# Designing an antibody Fv against a Mesorhizobium DUF982 domain-containing protein

Target, the DUF982 domain-containing protein: MTLVRPADGVSPGATRDGGAAMDEAWFSRPVPVANGISGEINNVLNANQAIDLLTKHWRGAGSQKHKTALRACRQAMNGGIAADLARDALIDAAREAHMLVE

Starting Fv, numbered sequentially along each chain: VH: EVQLVESGGGLVQPGGSLRLSCAASGFSLSLYAIHWVRQAPGKGLEWVARINTNRGRTNYADSVKGRFTISADTSKNTAYLQMNSLRAEDTAVYYCARFNFDSSLTPSFYWGQGTLVTVSS VL: DIQMTQSPSSLSASVGDRVTITCRASQDIYDFLAWYQQKPGKAPKLLIYSADNLESGVPSRFSGSGSGTDFTLTISSLQPEDFATYYCQQDYSSPSTFGQGTKVEIK

Here is the predicted structure of the unmutated complex.
Amino acid sequence: MTLVRPADGVSPGATRDGGAAMDEAWFSRPVPVANGISGEINNVLNANQAIDLLTKHWRGAGSQKHKTALRACRQAMNGGIAADLARDALIDAAREAHMLVE
Amino acid sequence: EVQLVESGGGLVQPGGSLRLSCAASGFSLSLYAIHWVRQAPGKGLEWVARINTNRGRTNYADSVKGRFTISADTSKNTAYLQMNSLRAEDTAVYYCARFNFDSSLTPSFYWGQGTLVTVSS
Amino acid sequence: DIQMTQSPSSLSASVGDRVTITCRASQDIYDFLAWYQQKPGKAPKLLIYSADNLESGVPSRFSGSGSGTDFTLTISSLQPEDFATYYCQQDYSSPSTFGQGTKVEIK
């Protein structure tokens, strides 16, 4: 069977819902994003963290880029696309929302 | 343009083996998962397997687990389905497909033309 | 596994009719729902992706709606070329799963 690469296997799921865990889809580099409500700067490390930000702390939710980022992050969690494609979508949405720390 | 082209189908006896190929163009297999989906004559669509080369992950339908192996050669941008211990109920048209539910870059779902596998004496 | 249940399994309709097909997921799939049309001897043709986005080149009489677990495909005015089998698909969770299909036949 194919060996699991270290970067893909960073989130063991032994304690989650009886053992099966979603891959958190880790980004190759963090995305520094200001929380849309608190203004706190967080380094977003993976698609799971991005989904939390996009659903709970997003400024101007509902734009096309926001929707695209959320779908891309969810698809990355499912393994349908590479995590860094979701990272690109998050950056684009965060820039539009003036939440990207540059 | 995105294309998926299946090949390798044919007639095989029960217990035999066959390898299907899915040549992808217009995108990289390193970025998108590839699926195999089959359709037996007169029946609905049945998902068979998925490979995510980025993470080295594979998934299989229970009906084929242990008999089928999905793999990919990213240097050739080609996915494969090795089918062993074939049974009559594996007779189907086999499609490879890419499924994107991300709408932003005019992504759409892409299917190959299908390749027929017939398992019969 | 996420079960996809289509309703009805078949229907008869006339040209010009409004047709509605429903699909229910056994758990939340957000908007990771696609609709396909398939004619005999052909590969499935994507109509709708992400629950309500019309694929390029698909006539505007097709529309999709819903999110979460309940989804609908609507054909506002059925045309002769629309007699086919329709499938829903989720690809939120592995394994990706399909509804059993809805055959739309001429009355």
């Amino acid at each position: 069977m194919t060996l699991v690469r270290p970067a893909d296997g960073v989130s063991p799921g032994a304690t989650r819902d009886g053992g099966a865990a979603m891959d958190e889809a880790w980004f190759s580099r963090p995305v520094p994003v200001a929380n849309g409500i608190s203004g706190e700067i967080n380094n977003v490390l993976n698609a799971n963290q991005a989904i939390d930000l996009l659903t709970k702390h997003w400024r101007g939710a509902g734009s096309q880029k926001h929707k695209t980022a959320l779908r891309a992050c969810r698809q990355a969690m499912n393994g349908g696309i590479a995590a860094d494609l979701a990272r690109d979508a998050l950056i684009d949405a965060a820039r539009e929302a003036h939440m990207l720390v540059e | 343009e995105v294309q998926l082209v299946e090949s390798g189908g044919g007639l095989v006896q029960p217990g035999g083996s066959l390898r299907l190929s899915c040549a992808a163009s217009g995108f990289s297999l390193s970025l998108y998962a590839i699926h195999w989906v089959r359709q037996a004559p007169g029946k609905g669509l049945e998902w068979v397997a998925r490979i995510n080369t980025n993470r080295g992950r594979t998934n299989y339908a229970d009906s084929v687990k242990g008999r089928f192996t999905i793999s990919a050669d990213t240097s050739k941008n080609t996915a494969y389905l090795q089918m062993n211990s074939l049974r009559a109920e594996d007779t189907a048209v086999y499609y490879c497909a890419r499924f994107n539910f991300d709408s932003s870059l005019t992504p759409s779902f892409y299917w190959g033309q299908g390749t027929l596998v017939t398992v019969s004496s | 596994d996420i079960q996809m249940t289509q309703s009805p399994s078949s229907l008869s309709a006339s040209v010009g009719d409004r047709v509605t097909i429903t699909c229910r997921a056994s758990q939340d799939i957000y908007d990771f729902l696609a609709w396909y049309q398939q004619k005999p001897g052909k590969a499935p043709k994507l109509l709708i992706y992400s629950a309500d986005n019309l694929e390029s080149g698909v006539p505007s009489r097709f529309s999709g709606s819903g999110s979460g677990t309940d989804f609908t495909l609507t054909i506002s005015s059925l045309q002769p070329e629309d007699f086919a089998t329709y499938y829903c698909q989720q690809d939120y969770s592995s394994p990706s799963t399909f509804g059993q299909g809805t055959k739309v036949e001429i009355k």

All structures and binding outcomes here come from computation, and none has been measured.

## 1. What does VH F101->A do?

The modelled interaction gets stronger, and this variant becomes the incumbent. In CDR-H3, F101 only grazes R71 and Q75 on a target helix. Alanine keeps a faint contact with Q75, and the binder shifts its pose. The ring appears to contribute little, and removing it may let the Fv settle more comfortably.

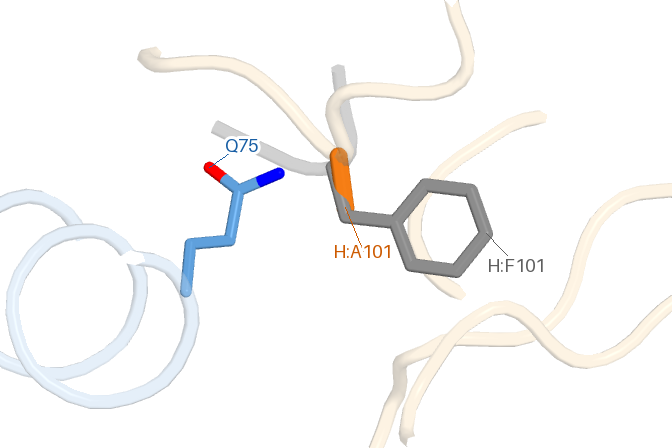
VH F101->A beside target Q75, with the old side chain in gray, the new one in orange and target residues in blue. Dashes in these pictures mark polar contacts in a single prediction; the discussion ignores those that don't recur across predictions.

## 2. How does VH R50->E/N54->L/A101->D fare?

It is a far poorer predicted binder, with no reliable placement on the target. In the incumbent's CDR-H2, R50 hydrogen-bonds to the backbone of target N78 and N54 rests against target A82, while A101 brushes target Q75. Glutamate cannot donate the bond that arginine does, which is one plausible cause, but the substitutions cannot be judged separately.

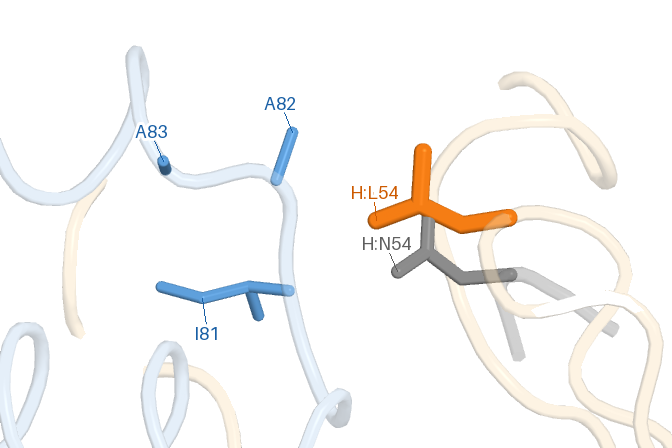
VH N54->L with target I81, A82 and A83.

## 3. What happens with VH L31->F?

The modelled interaction gets weaker. In CDR-H1, L31 makes a backbone-to-backbone hydrogen bond with target A82 and leans on target L85. Phenylalanine keeps both and adds packing against A82. The pose shifts, and the VH A101 backbone gains a hydrogen bond to target Q75. These contacts do not explain the decline, so a more extensive interface need not be a better one.

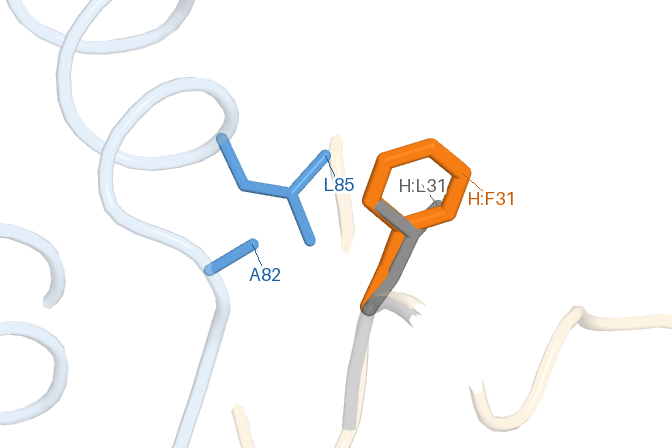
VH L31->F with target A82 and L85.

## 4. What comes of VH Y32->G?

This variant is a much poorer predicted binder, and its position on the target becomes uncertain. The CDR-H1 tyrosine lies against target I81 and L85, a hydrophobic patch where a loop meets a helix. Glycine has no side chain to cover that patch and may also loosen the CDR. As the only substitution, it gives direct evidence that this side chain matters.

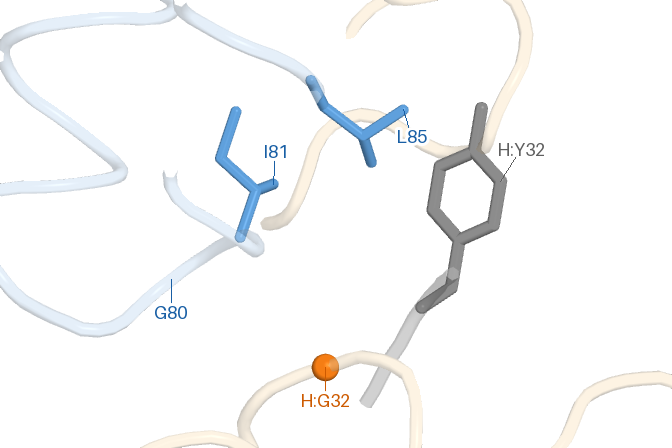
VH Y32->G with target G80, I81 and L85.

## 5. What is the effect of VH R57->K?

Predicted binding stays about the same, and the incumbent is kept. R57 in CDR-H2 forms a salt bridge with target D23. Lysine retains the positive charge but, in a shifted pose, touches target D17 instead. The D23 bridge therefore seems dispensable, as exposed ion pairs often are.

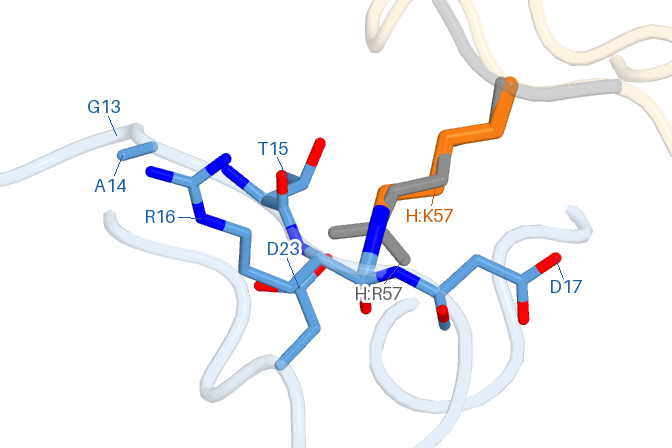
VH R57->K with target G13, A14, T15, R16, D17 and D23.

## 6. How does VH L31->D compare?

The result is a poorer predicted binder. Aspartate preserves leucine's backbone bond with target A82 and its contact with target L85, although the pose moves. Again the contacts offer no clear reason. With both a large aromatic and a small acid falling short, the position may prefer leucine's combination of moderate size and nonpolar character.

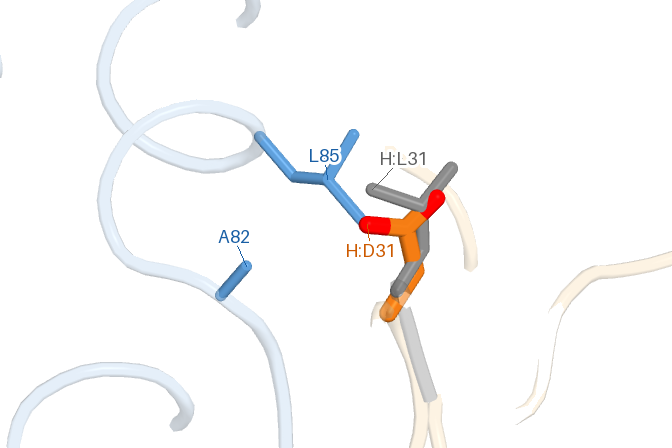
VH L31->D with target A82 and L85.

## 7. What follows from VH L31->Y/A33->I/R55->N?

The modelled interaction gets much weaker, leaving no dependable pose. In the incumbent, L31 and A33 of CDR-H1 bond backbone to backbone with target A82 and G80, and A33 sits against G80. R55 in CDR-H2 forms a salt bridge with target D23 and a hydrogen bond to the target A76 backbone. Larger side chains could crowd the backbone pairing, and asparagine lacks arginine's charge and reach, but no single cause is isolated.

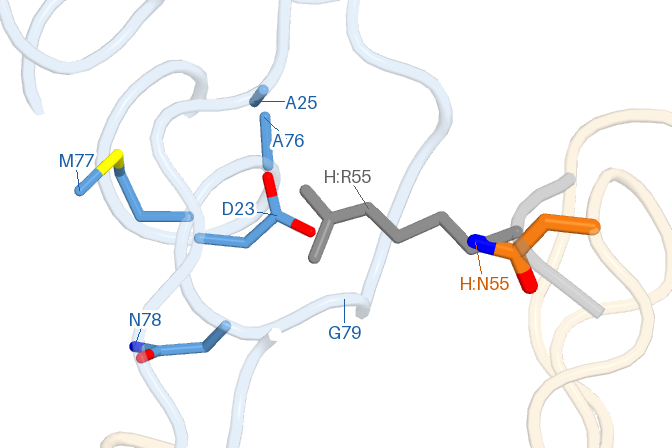
VH R55->N, with the variant laid onto the earlier design's pose, near target D23, A25, A76, M77, N78 and G79.

## 8. What does VL Y92->S do?

The modelled interaction is essentially unchanged, so the incumbent stays. This CDR-L3 residue hydrogen-bonds to target N78 through its backbone, and serine does so too. Elsewhere, VH L105 picks up a contact with target T68. The tyrosine ring seems unnecessary, presumably because the main chain makes the bond.

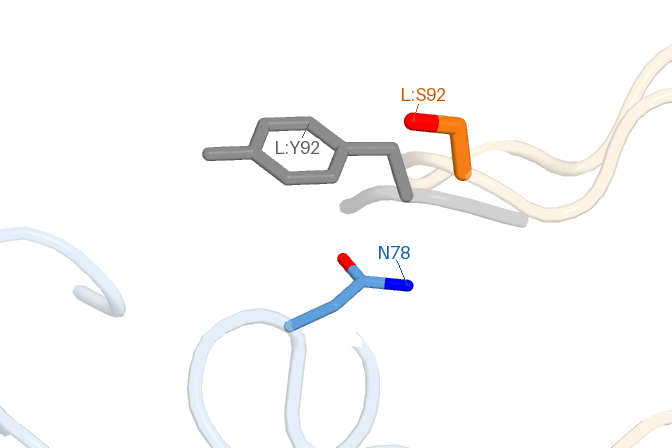
VL Y92->S with target N78.

## 9. How does VH N52->Y/R55->Y with VL F32->Y fare?

Predicted binding is far weaker, and the complex cannot be modelled with confidence. VH N52 normally nestles against target G79 and hydrogen-bonds to its backbone, while VH R55 engages target D23 and A76. VL F32, in CDR-L1, lies across target R71, R74 and Q75. Tyrosine may be too bulky beside G79, and it cannot form the D23 salt bridge, though any of the substitutions could be responsible.

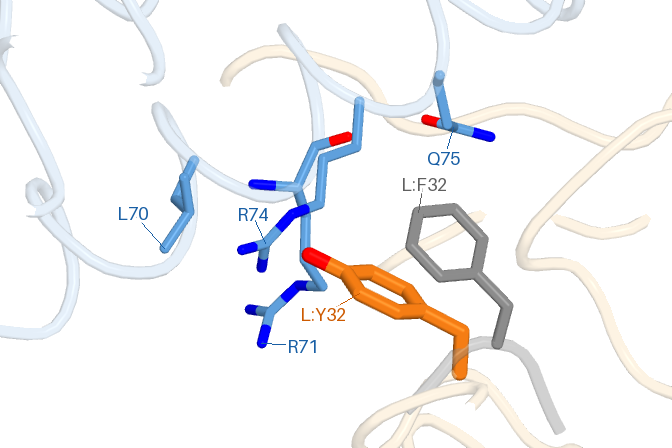
VL F32->Y, with the variant laid onto the earlier design's pose, near target L70, R71, R74 and Q75.

## 10. What happens with VH F99->R/A101->Q and VL F32->H?

The variant is a much poorer predicted binder and finds no convincing pose. In the incumbent, VH F99 and A101 of CDR-H3 only skim target Q75, and VL F32 covers target R71, R74 and Q75. A new arginine near this positively charged helix could be repelled, and glutamine restores bulk at VH 101. Both explanations remain untested individually.

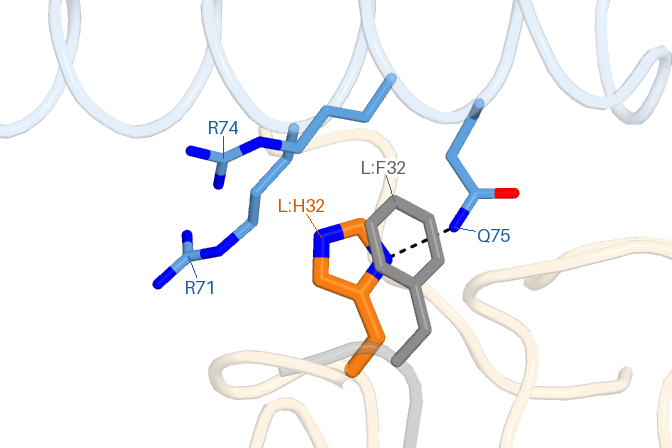
VL F32->H with target R71, R74 and Q75.

## 11. What comes of VH N52->S?

This is a better predicted binder and takes over as the incumbent. Serine gives up asparagine's hydrogen bond to the target G79 backbone but stays in contact with that residue. As the pose shifts, VH T53 comes against target I81, VH L31 trades target L85 for A82, and VH N54 leaves A82. A smaller side chain probably lets CDR-H2 fit the target loop more closely, outweighing the lost bond.

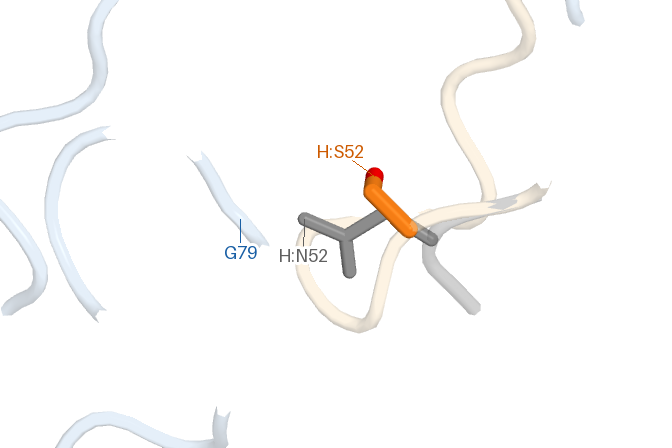
VH N52->S beside target G79, with the old binder laid onto the new pose.

## 12. What is the effect of VL F32->E/D91->F/S94->P?

The modelled interaction gets stronger, and all three substitutions pass into the new incumbent. Where F32 simply lay against the target helix, E32 still touches R71, forms a salt bridge with R74 and hydrogen-bonds to Q75. In CDR-L3, D91 had no persistent target contact, whereas F91 bonds to Q75 through its backbone. Position 94 has no lasting contact before or after.

Neighboring VL D31 also gains packing against target R71 and a salt bridge with R74. Matching acids to these arginines is a likely source of the gain, but the credit belongs to the group.

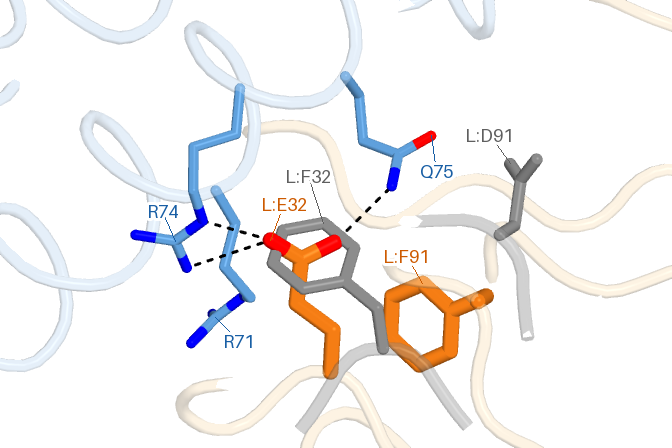
VL F32->E/D91->F with target R71, R74 and Q75.

## 13. How does VL D31->E compare?

It is a poorer predicted binder. D31 in CDR-L1 rests against target R71 and forms salt bridges with both R71 and R74. Glutamate holds no stable target contact, and VL E32 loses its bridge to R74 as well. New contacts from the VH A101 backbone to target Q75 and from VH L105 to target Q64 do not compensate. The charge is unchanged, so the extra methylene probably misplaces the carboxylate.

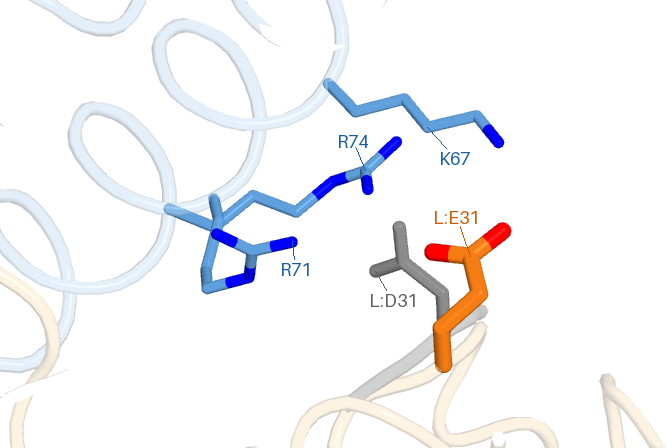
VL D31->E with target K67, R71 and R74.

## 14. What follows from VH A33->T with VL Y30->R/Y92->G?

The modelled interaction gets far weaker, and no trustworthy pose emerges. In the incumbent, VH A33 fits against target G80 and pairs with its backbone, VL Y30 leans on target R74, and the VL Y92 backbone bonds to target N78. Threonine may crowd G80, arginine may repel R74, and glycine may loosen CDR-L3. Their individual effects are unresolved.

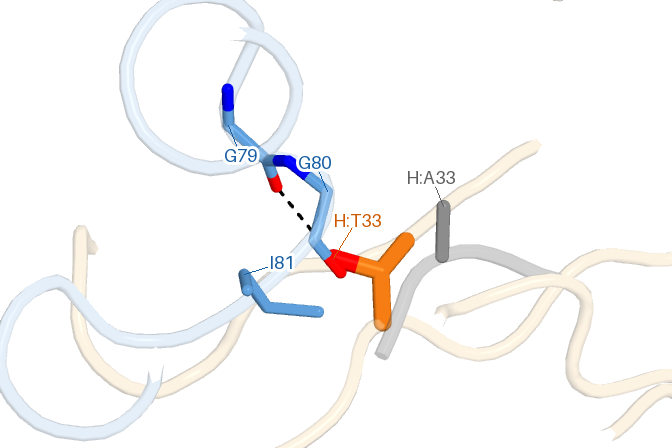
VH A33->T with target G79, G80 and I81.

## 15. What does VL Y30->K do?

The variant is a poorer predicted binder, and the incumbent stands. Lysine touches target R74 as the CDR-L1 tyrosine does, but VL D31 stops packing against target R71, while VL P94 gains a contact with target N78. An aromatic ring can interact favorably with arginine, whereas lysine brings a like charge. That mismatch would also fit the variant carrying arginine here.

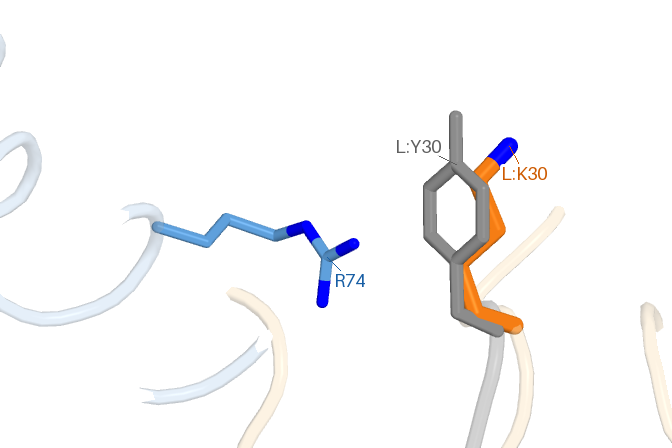
VL Y30->K with target R74.

## Which design comes out best?

Variant 12 does, carrying VH N52->S/F101->A and VL F32->E/D91->F/S94->P. It is a far better predicted binder than the starting Fv, and its interface is modelled with confidence.

Final sequence: VH: EVQLVESGGGLVQPGGSLRLSCAASGFSLSLYAIHWVRQAPGKGLEWVARISTNRGRTNYADSVKGRFTISADTSKNTAYLQMNSLRAEDTAVYYCARFNADSSLTPSFYWGQGTLVTVSS VL: DIQMTQSPSSLSASVGDRVTITCRASQDIYDELAWYQQKPGKAPKLLIYSADNLESGVPSRFSGSGSGTDFTLTISSLQPEDFATYYCQQFYSPPSTFGQGTKVEIK

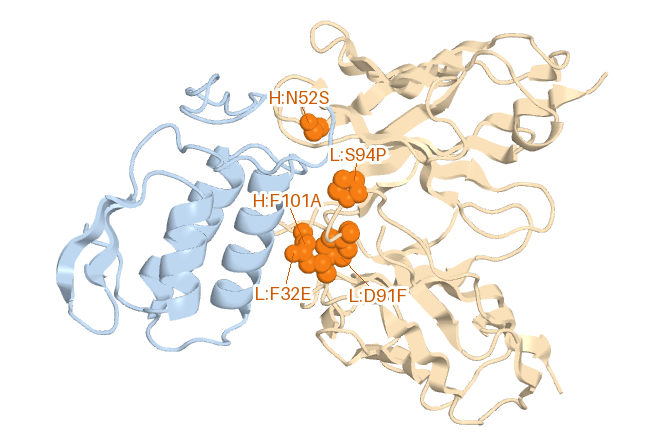
The whole final complex, with the target in pale blue, the binder in pale orange and side chains that differ from the start as orange spheres.

## What does this target want from a binder?

The predictions favor a close fit between VH and the target loop from G79 to A82. VH L31 and A33 pair with its backbone, as does T53 in the final design, while VH Y32 covers target I81 and L85. Leucine is preferred at VH 31, and small side chains at VH 52 and 101. Alanine is the safer choice at VH 33, although larger residues were tried only in combinations.

Against the target helix bearing R71, R74 and Q75, the predictions favor an aromatic and acidic CDR-L1: Y30, the short acid D31, and E32, which arrived together with VL F91 and P94. Target N78 is held by VH R50 and the backbone of VL 92, where serine serves about as well as tyrosine. Lysine is likewise tolerated at VH 57.

The changes to avoid, by these predictions, are stripping the side chain from VH 32, lengthening VL D31 and placing a positive charge at VL 30. Added bulk against the target's glycine-containing loop also looks risky.